Client: The target is a bacterial polymerase beta nucleotidyltransferase domain-containing protein.

Target sequence: MPEPSSSSASVRFLDRERVLASIQLAAAQAAQCSGVRAIYLFGSFAHGIPTPRSDADILVVIADDADREQARMCCLRAFESVPVPVDLFVWTESEVAGSLSSGRGLPATVLRQAIQLR

Starting minibinder sequence: MSIEEEFEILIKETFKLMKKEKVKDEEIIRRIYRKLLKIVILNKSEKLIQILDEEFLKAKRAANQ

Co-folded model of the target and the binder:
Amino acid sequence: MPEPSSSSASVRFLDRERVLASIQLAAAQAAQCSGVRAIYLFGSFAHGIPTPRSDADILVVIADDADREQARMCCLRAFESVPVPVDLFVWTESEVAGSLSSGRGLPATVLRQAIQLR
Amino acid sequence: MSIEEEFEILIKETFKLMKKEKVKDEEIIRRIYRKLLKIVILNKSEKLIQILDEEFLKAKRAANQ
């Protein structure tokens, strides 16, 4: 039989609070990864109404000279403890600046409503 | 046509096919994204990573409608 916590309406604040706390702890750890300059939370946990099936959407901004793959893997390890699926997007400072100036791309779409974790 | 342009078409057609087939399972969409990401990383193209991330986010949002 499934766990009693499958009822999202009866436990939503407790589940959301636990997930957010784990995200904040993971972000603190990910900030130690080489080249990481900023970490943002977006999507339903930042400004939506999360459901039991919600994932955590994370944008990691790295230095232009950072190794993207190395930073991605280091950050993925940091977020392993988060009890929901985590979608990690890793963009350089120049890529973010280009997106914002053009109004196109993922950073332009998400950063206005994102919560900066680090 | 450059290799980068060929991969851009491949990425967009892959996500277009998933939308046409009405794939709503986010985990399936995520697994496809991760496989494409491994290939794109080998190409070392910043443009392809940007395109792939954008298509994935768009597909996730469509699946949640």
């Amino acid at each position: 039989m499934p766990e009693p916590s499958s009822s999202s309406a009866s436990v939503r604040f407790l589940d959301r609070e636990r997930v957010l706390a784990s995200i904040q702890l993971a972000a603190a750890q990910a900030a130690q990864c080489s080249g990481v300059r900023a970490i943002y939370l977006f999507g339903s946990f930042a400004h939506g109404i999360p459901t039991p099936r919600s994932d955590a959407d994370i944008l990691v901004v790295i230095a232009d000279d950072a190794d993207r793959e190395q930073a991605r893997m280091c950050c993925l390890r940091a977020f392993e403890s988060v009890p929901v699926p985590v979608d990690l997007f890793v963009w350089t400072e120049s890529e973010v600046a280009g997106s914002l100036s053009s109004g196109r791309g993922l950073p332009a779409t998400v950063l206005r409503q994102a919560i900066q974790l680090r | 046509m450059s290799i980068e342009e060929e991969f851009e078409i491949l990425i967009k057609e892959t996500f277009k096919l998933m939308k046409k087939e009405k794939v709503k399972d986010e985990e399936i969409i995520r697994r496809i994204y991760r496989k494409l990401l491994k290939i794109v990383i080998l190409n070392k193209s910043e443009k392809l990573i940007q395109i792939l991330d954008e298509e994935f986010l768009k597909a996730k949002r469509a699946a949640n409608q």

Consultant: All structures and outcomes here are computed predictions, without experimental confirmation.

Client: True or false: with Y33L in helix 2, the binder no longer binds as well as the starting design.

Consultant: True, it is predicted to bind far less well. Binder Tyr33 only grazes target Arg72, Leu88 and Phe89, yet the leucine variant cannot be placed reliably on the target. Those light contacts don't explain so large a loss; the ring may help support the binder's own helices.

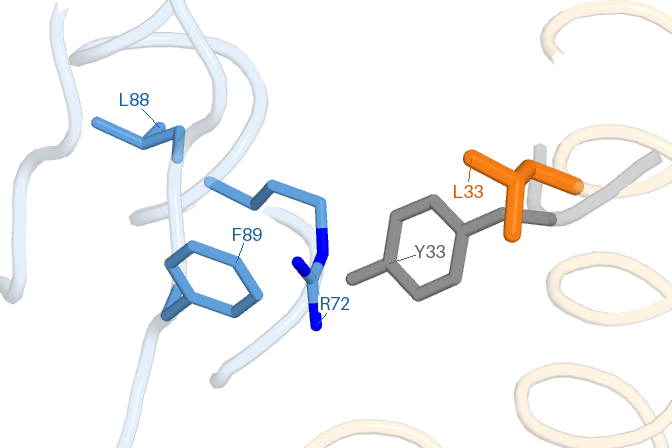
Y33L is laid onto the earlier pose, with the old side chain gray, the new one orange and target Arg72, Leu88 and Phe89 blue. Throughout, dashed lines are the polar contacts of just the one model drawn; the text follows the consensus of the predictions, so the two can differ.

Client: Does I41Q, also in helix 2, improve binding, or is it a liability?

Consultant: It improves predicted binding. Binder Ile41 rests against target Glu69, and glutamine keeps that contact while adding a hydrogen bond. An amide probably suits the carboxylate better than a hydrocarbon does. This variant becomes the parent sequence, the one that further mutations build on and are compared with.

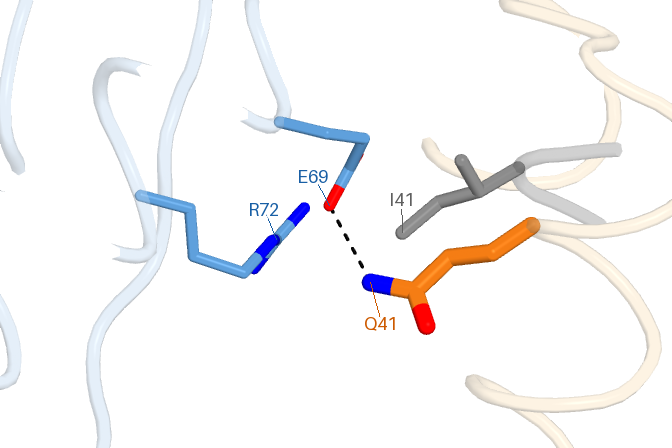
I41Q is shown with target Glu69 and Arg72.

Client: Predict the effect of L37K on complex formation.

Consultant: Complex formation is predicted to be strongly disfavoured. Leu37, in binder helix 2, lies against target Arg72, and with lysine no convincing complex emerges. Placing a positive charge beside arginine, where a nonpolar side chain fits, is a plausible cost.

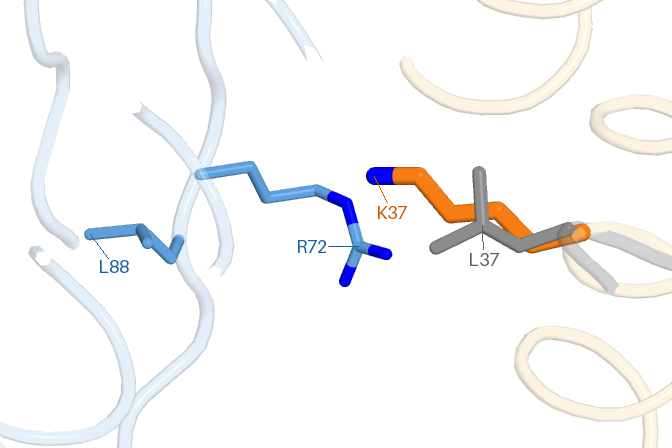
L37K is shown with target Arg72 and Leu88.

Client: Do D53A and L57S together, in helix 3, weaken binding?

Consultant: Yes, predicted binding falls sharply. Binder Asp53 sits against target Phe89 and Trp91 and hydrogen-bonds to the latter, while binder Leu57 meets target Phe42 and Leu106. With both shortened, the binding mode becomes uncertain. Either mutation could be responsible.

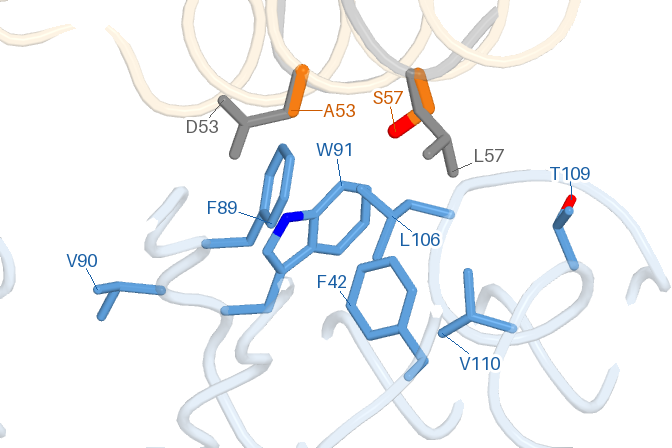
D53A and L57S are overlaid on the earlier pose, with target Phe42, Phe89, Trp91 and Leu106.

Client: Is the binder worse than the parent sequence after L57A alone?

Consultant: Yes, it is expected to bind much worse, and again it has no dependable placement. Alanine is nonpolar but presumably too short to reach target Phe42 and Leu106 as leucine does. This patch seems to need hydrophobic bulk.

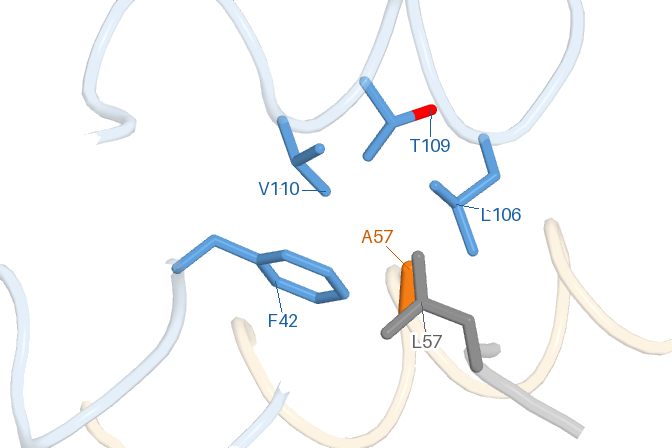
L57A is shown with target Phe42, Leu106, Thr109 and Val110.

Client: True or false: with Q41K, the binder no longer binds as well as the parent sequence.

Consultant: True, modelled binding is far weaker. Lysine trades glutamine's hydrogen bond for a salt bridge with target Glu69, but also comes close to the positive target Arg72. Binder Leu37 loses its contact with that arginine, and binder Glu54 its contact with target Trp91. The repulsion and lost packing appear to outweigh the salt bridge, so Gln41 stays.

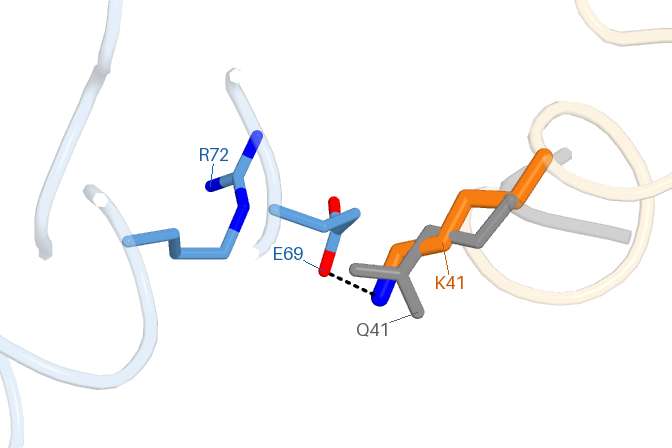
Q41K is shown with target Glu69 and Arg72.

Client: Is E26K, in helix 2, an improvement or a liability?

Consultant: It is a predicted improvement. Binder Glu26 holds a negative charge near target Asp55. Lysine removes that mismatch and hydrogen-bonds to the backbone of target Arg53, in the same loop. Either effect could contribute, and E26K joins I41Q in the parent sequence.

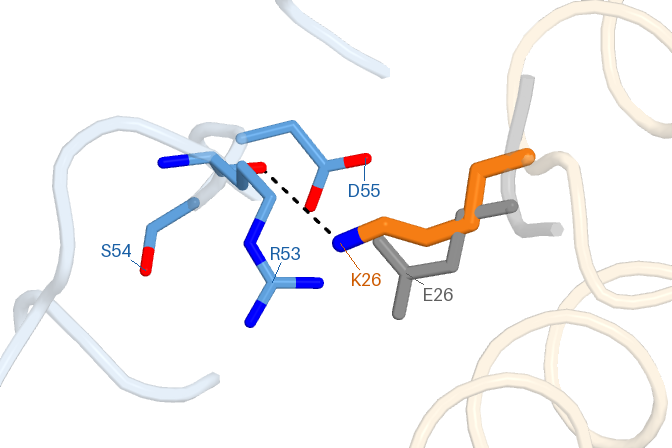
E26K is shown with target Arg53, Ser54 and Asp55.

Client: What do you predict for complex formation with K26Y and E46W?

Consultant: It is predicted to be heavily disfavoured. Binder Tyr26 hydrogen-bonds to target Asp87 instead of the Arg53 backbone. In helix 3, binder Glu46 has a salt bridge with target Arg68 but lies near the like-charged Glu95; tryptophan simply leans on both. Lost polar contacts or added bulk may be the cost, but the two mutations can't be separated.

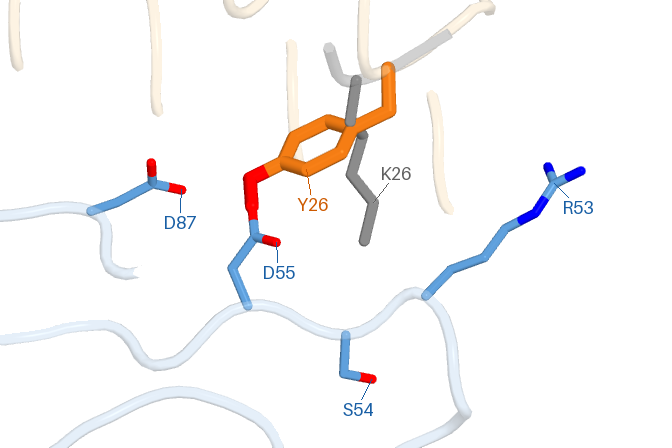
K26Y is shown with target Arg53, Asp55 and Asp87.

Client: Does the helix 3 pair D53P and R61L weaken binding?

Consultant: Yes, greatly, in the prediction. Binder Pro53 still meets target Phe89 but loses aspartate's packing and hydrogen bond with Trp91. Binder Arg61 only brushes target Thr109 and Val110, and leucine finds no lasting partner.

Elsewhere, binder Leu37, Gln50 and Leu57 part from target Arg72, Glu95 and Leu106, respectively. Binder Glu54 gains a hydrogen bond to the target Gly105 backbone, and binder Lys60 gains packing against target Asp55. Such widespread shifts would fit proline distorting the helix, though its effect isn't isolated.

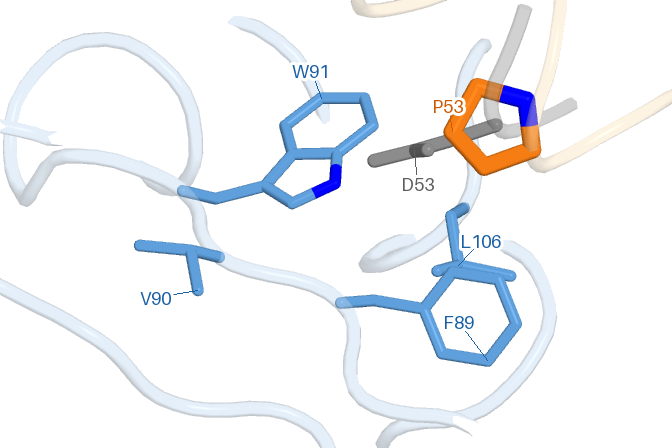
D53P is shown with target Phe89, Trp91 and Leu106.

Client: Is the variant with Y33W and F56L a worse binder than the parent sequence?

Consultant: Yes, its computed binding is far worse. Binder Trp33 skims target Arg72 and Leu88 much as tyrosine does. In helix 3, binder Phe56 covers target Asp87 and Phe89, whereas leucine reaches only Phe89, and the neighbouring binder Leu57 loses target Phe42. A flat ring may cover this strand better, but the bulkier tryptophan could also be at fault.

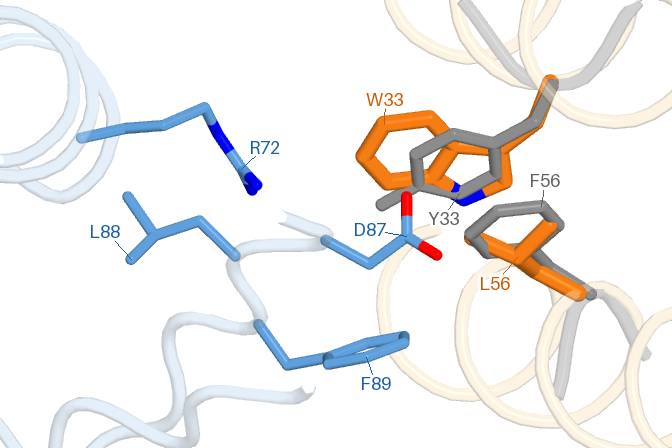
F56L and Y33W are shown with target Arg72, Asp87, Leu88 and Phe89.

Client: True or false: L37E leaves the binder less able to bind than the parent sequence.

Consultant: True, and the predicted loss is large. Glutamate might seem a natural partner for target Arg72, yet this variant settles into no trustworthy arrangement. Since both charges fare badly at binder position 37, repulsion alone can't be the explanation. More likely, leucine's nonpolar packing is what matters.

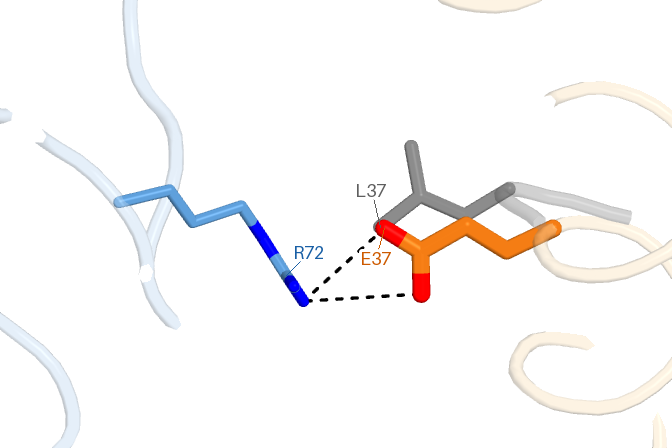
L37E is shown with target Arg72.

Client: Do F7I and E46S together improve binding, or are they a liability?

Consultant: They improve modelled binding. Binder Ser46 gives up glutamate's salt bridge with target Arg68, but replaces the like-charge pairing with target Glu95 by a hydrogen bond. Position 7, in binder helix 1, has no persistent target contact with either side chain. Serine offers the more visible explanation, although an indirect effect of isoleucine remains possible. Both enter the parent sequence.

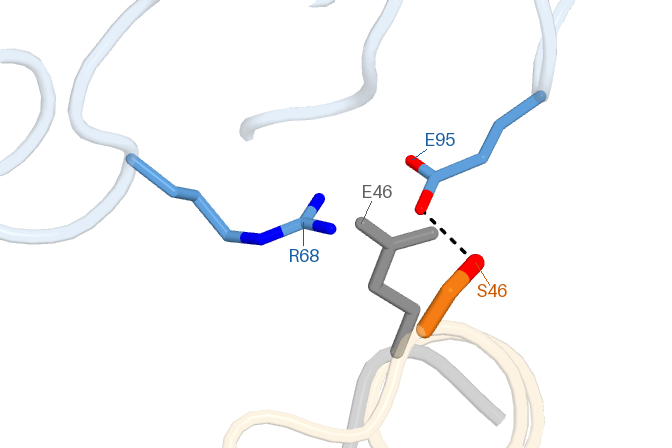
E46S is shown with target Arg68 and Glu95.

Client: Predict how S46E with F56Y affects complex formation.

Consultant: It is predicted to be disfavoured. Binder Tyr56 keeps the ring's packing on target Asp87 and Phe89 and adds a hydrogen bond to Asp87. However, binder Glu46 swaps serine's hydrogen bond for a like charge near target Glu95, and binder Lys26 loses a salt bridge it makes with target Asp55 in the parent sequence. Renewed repulsion is a reasonable suspect, and tyrosine's own effect is unresolved.

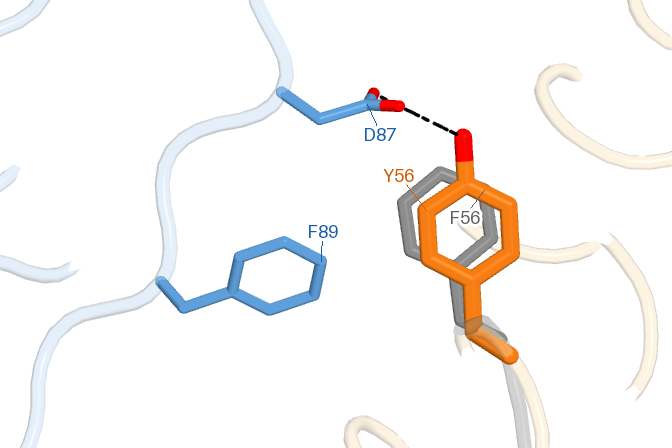
F56Y is shown with target Asp87 and Phe89.

Client: Does D53R weaken binding?

Consultant: Yes, it is expected to weaken it severely. The compact binder Asp53 fits against target Phe89 and Trp91 and hydrogen-bonds to the tryptophan, while the arginine variant has no well-defined docking. Arginine is much longer, oppositely charged and a poor hydrogen-bond acceptor, and any of these could spoil the fit.

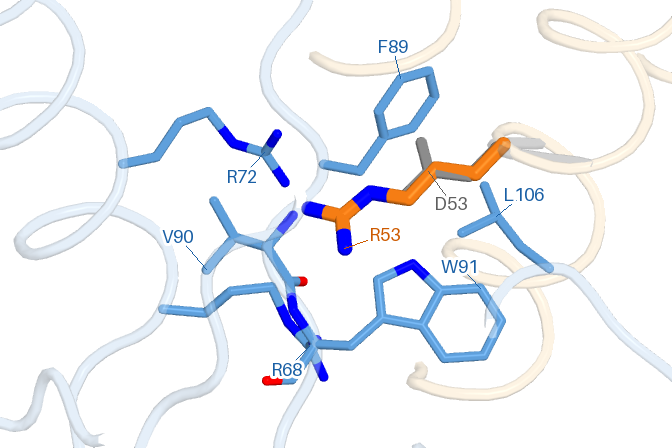
D53R is laid onto the earlier pose, with target Arg68, Arg72, Phe89 and Trp91.

Client: Is the binder worse after K26R and E54D?

Consultant: No, it is predicted to bind about the same. Binder Arg26 keeps lysine's hydrogen bond to the target Arg53 backbone and its salt bridge with Asp55. In helix 3, binder Asp54 touches target Gly105 as glutamate does and adds a hydrogen bond to the Leu106 backbone, while binder Leu57 loses target Phe42. Both mutations preserve charge, and the gain and loss may cancel. The parent sequence stays.

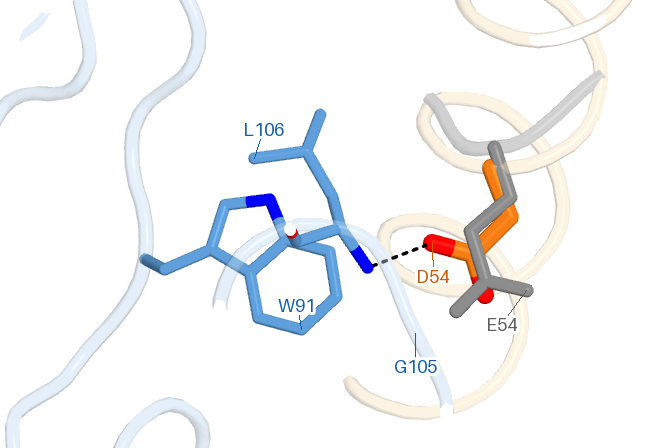
E54D is shown with target Trp91, Gly105 and Leu106.

Client: Does K26T help binding, or is it a liability?

Consultant: Neither; it is predicted to be roughly neutral, so Lys26 is kept. Threonine gives up both the hydrogen bond to target Arg53 and the salt bridge with Asp55, which it scarcely reaches. That suggests the earlier gain from E26K owes more to removing the negative charge than to lysine's own bonds.

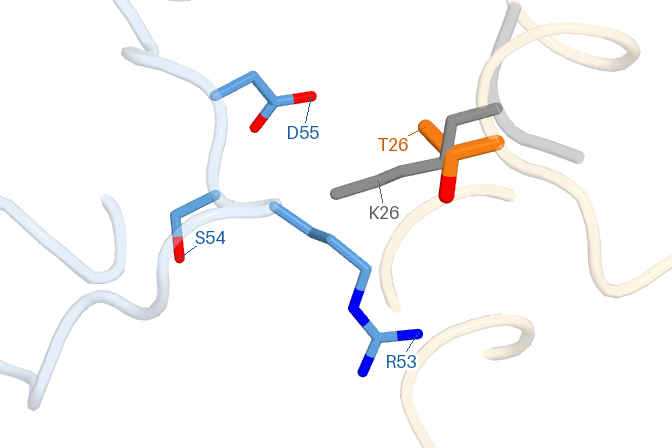
K26T is shown with target Arg53, Ser54 and Asp55.

Client: Which variant ranks highest overall?

Consultant: The one carrying F7I, E26K, I41Q and E46S. It is predicted to bind far better than the start, with a confidently modelled interface.

Its sequence: MSIEEEIEILIKETFKLMKKEKVKDKEIIRRIYRKLLKIVQLNKSSKLIQILDEEFLKAKRAANQ

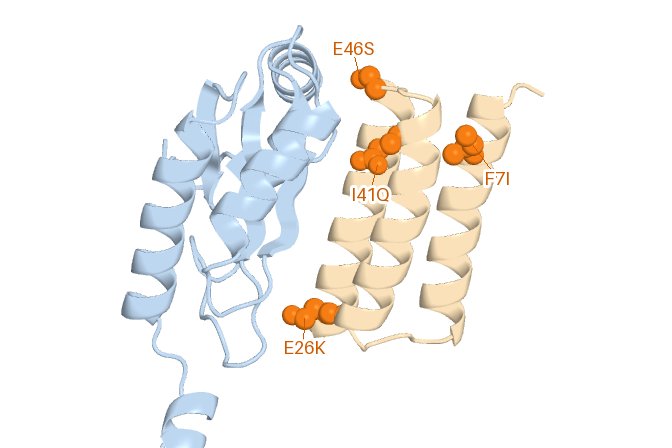
The whole final complex has the target in pale blue, the binder in pale orange and the side chains that differ from the start as orange spheres.

Client: What does this target want from a binder?

Consultant: The predictions favour an interface carried by binder helices 2 and 3. On helix 3, they favour a compact hydrogen-bond acceptor, Asp53, at target Trp91, and a bulky hydrophobe, Leu57, at target Phe42 and Leu106. An aromatic ring at binder position 56 probably suits target Phe89, though it is only changed alongside other mutations. On helix 2, they favour nonpolar Leu37 against target Arg72, and keeping Tyr33 despite its faint contacts.

Positive binder side chains face the target's acidic patch: Arg30 forms salt bridges with target Asp55 and Asp87, and Lys60 with those and Asp57, although neither position is varied.

Around this core, the predictions favour avoiding like charges. Binder position 26 takes lysine, arginine or threonine near target Asp55, and position 46 does well with a small polar serine near target Glu95, at least together with binder Ile7. Position 41 prefers neutral glutamine, although its contact with target Glu69 is not a steady feature of the final model.

They argue against a charge at binder position 37, lysine at 41, arginine at 53, a small residue at 57 and probably proline within helix 3.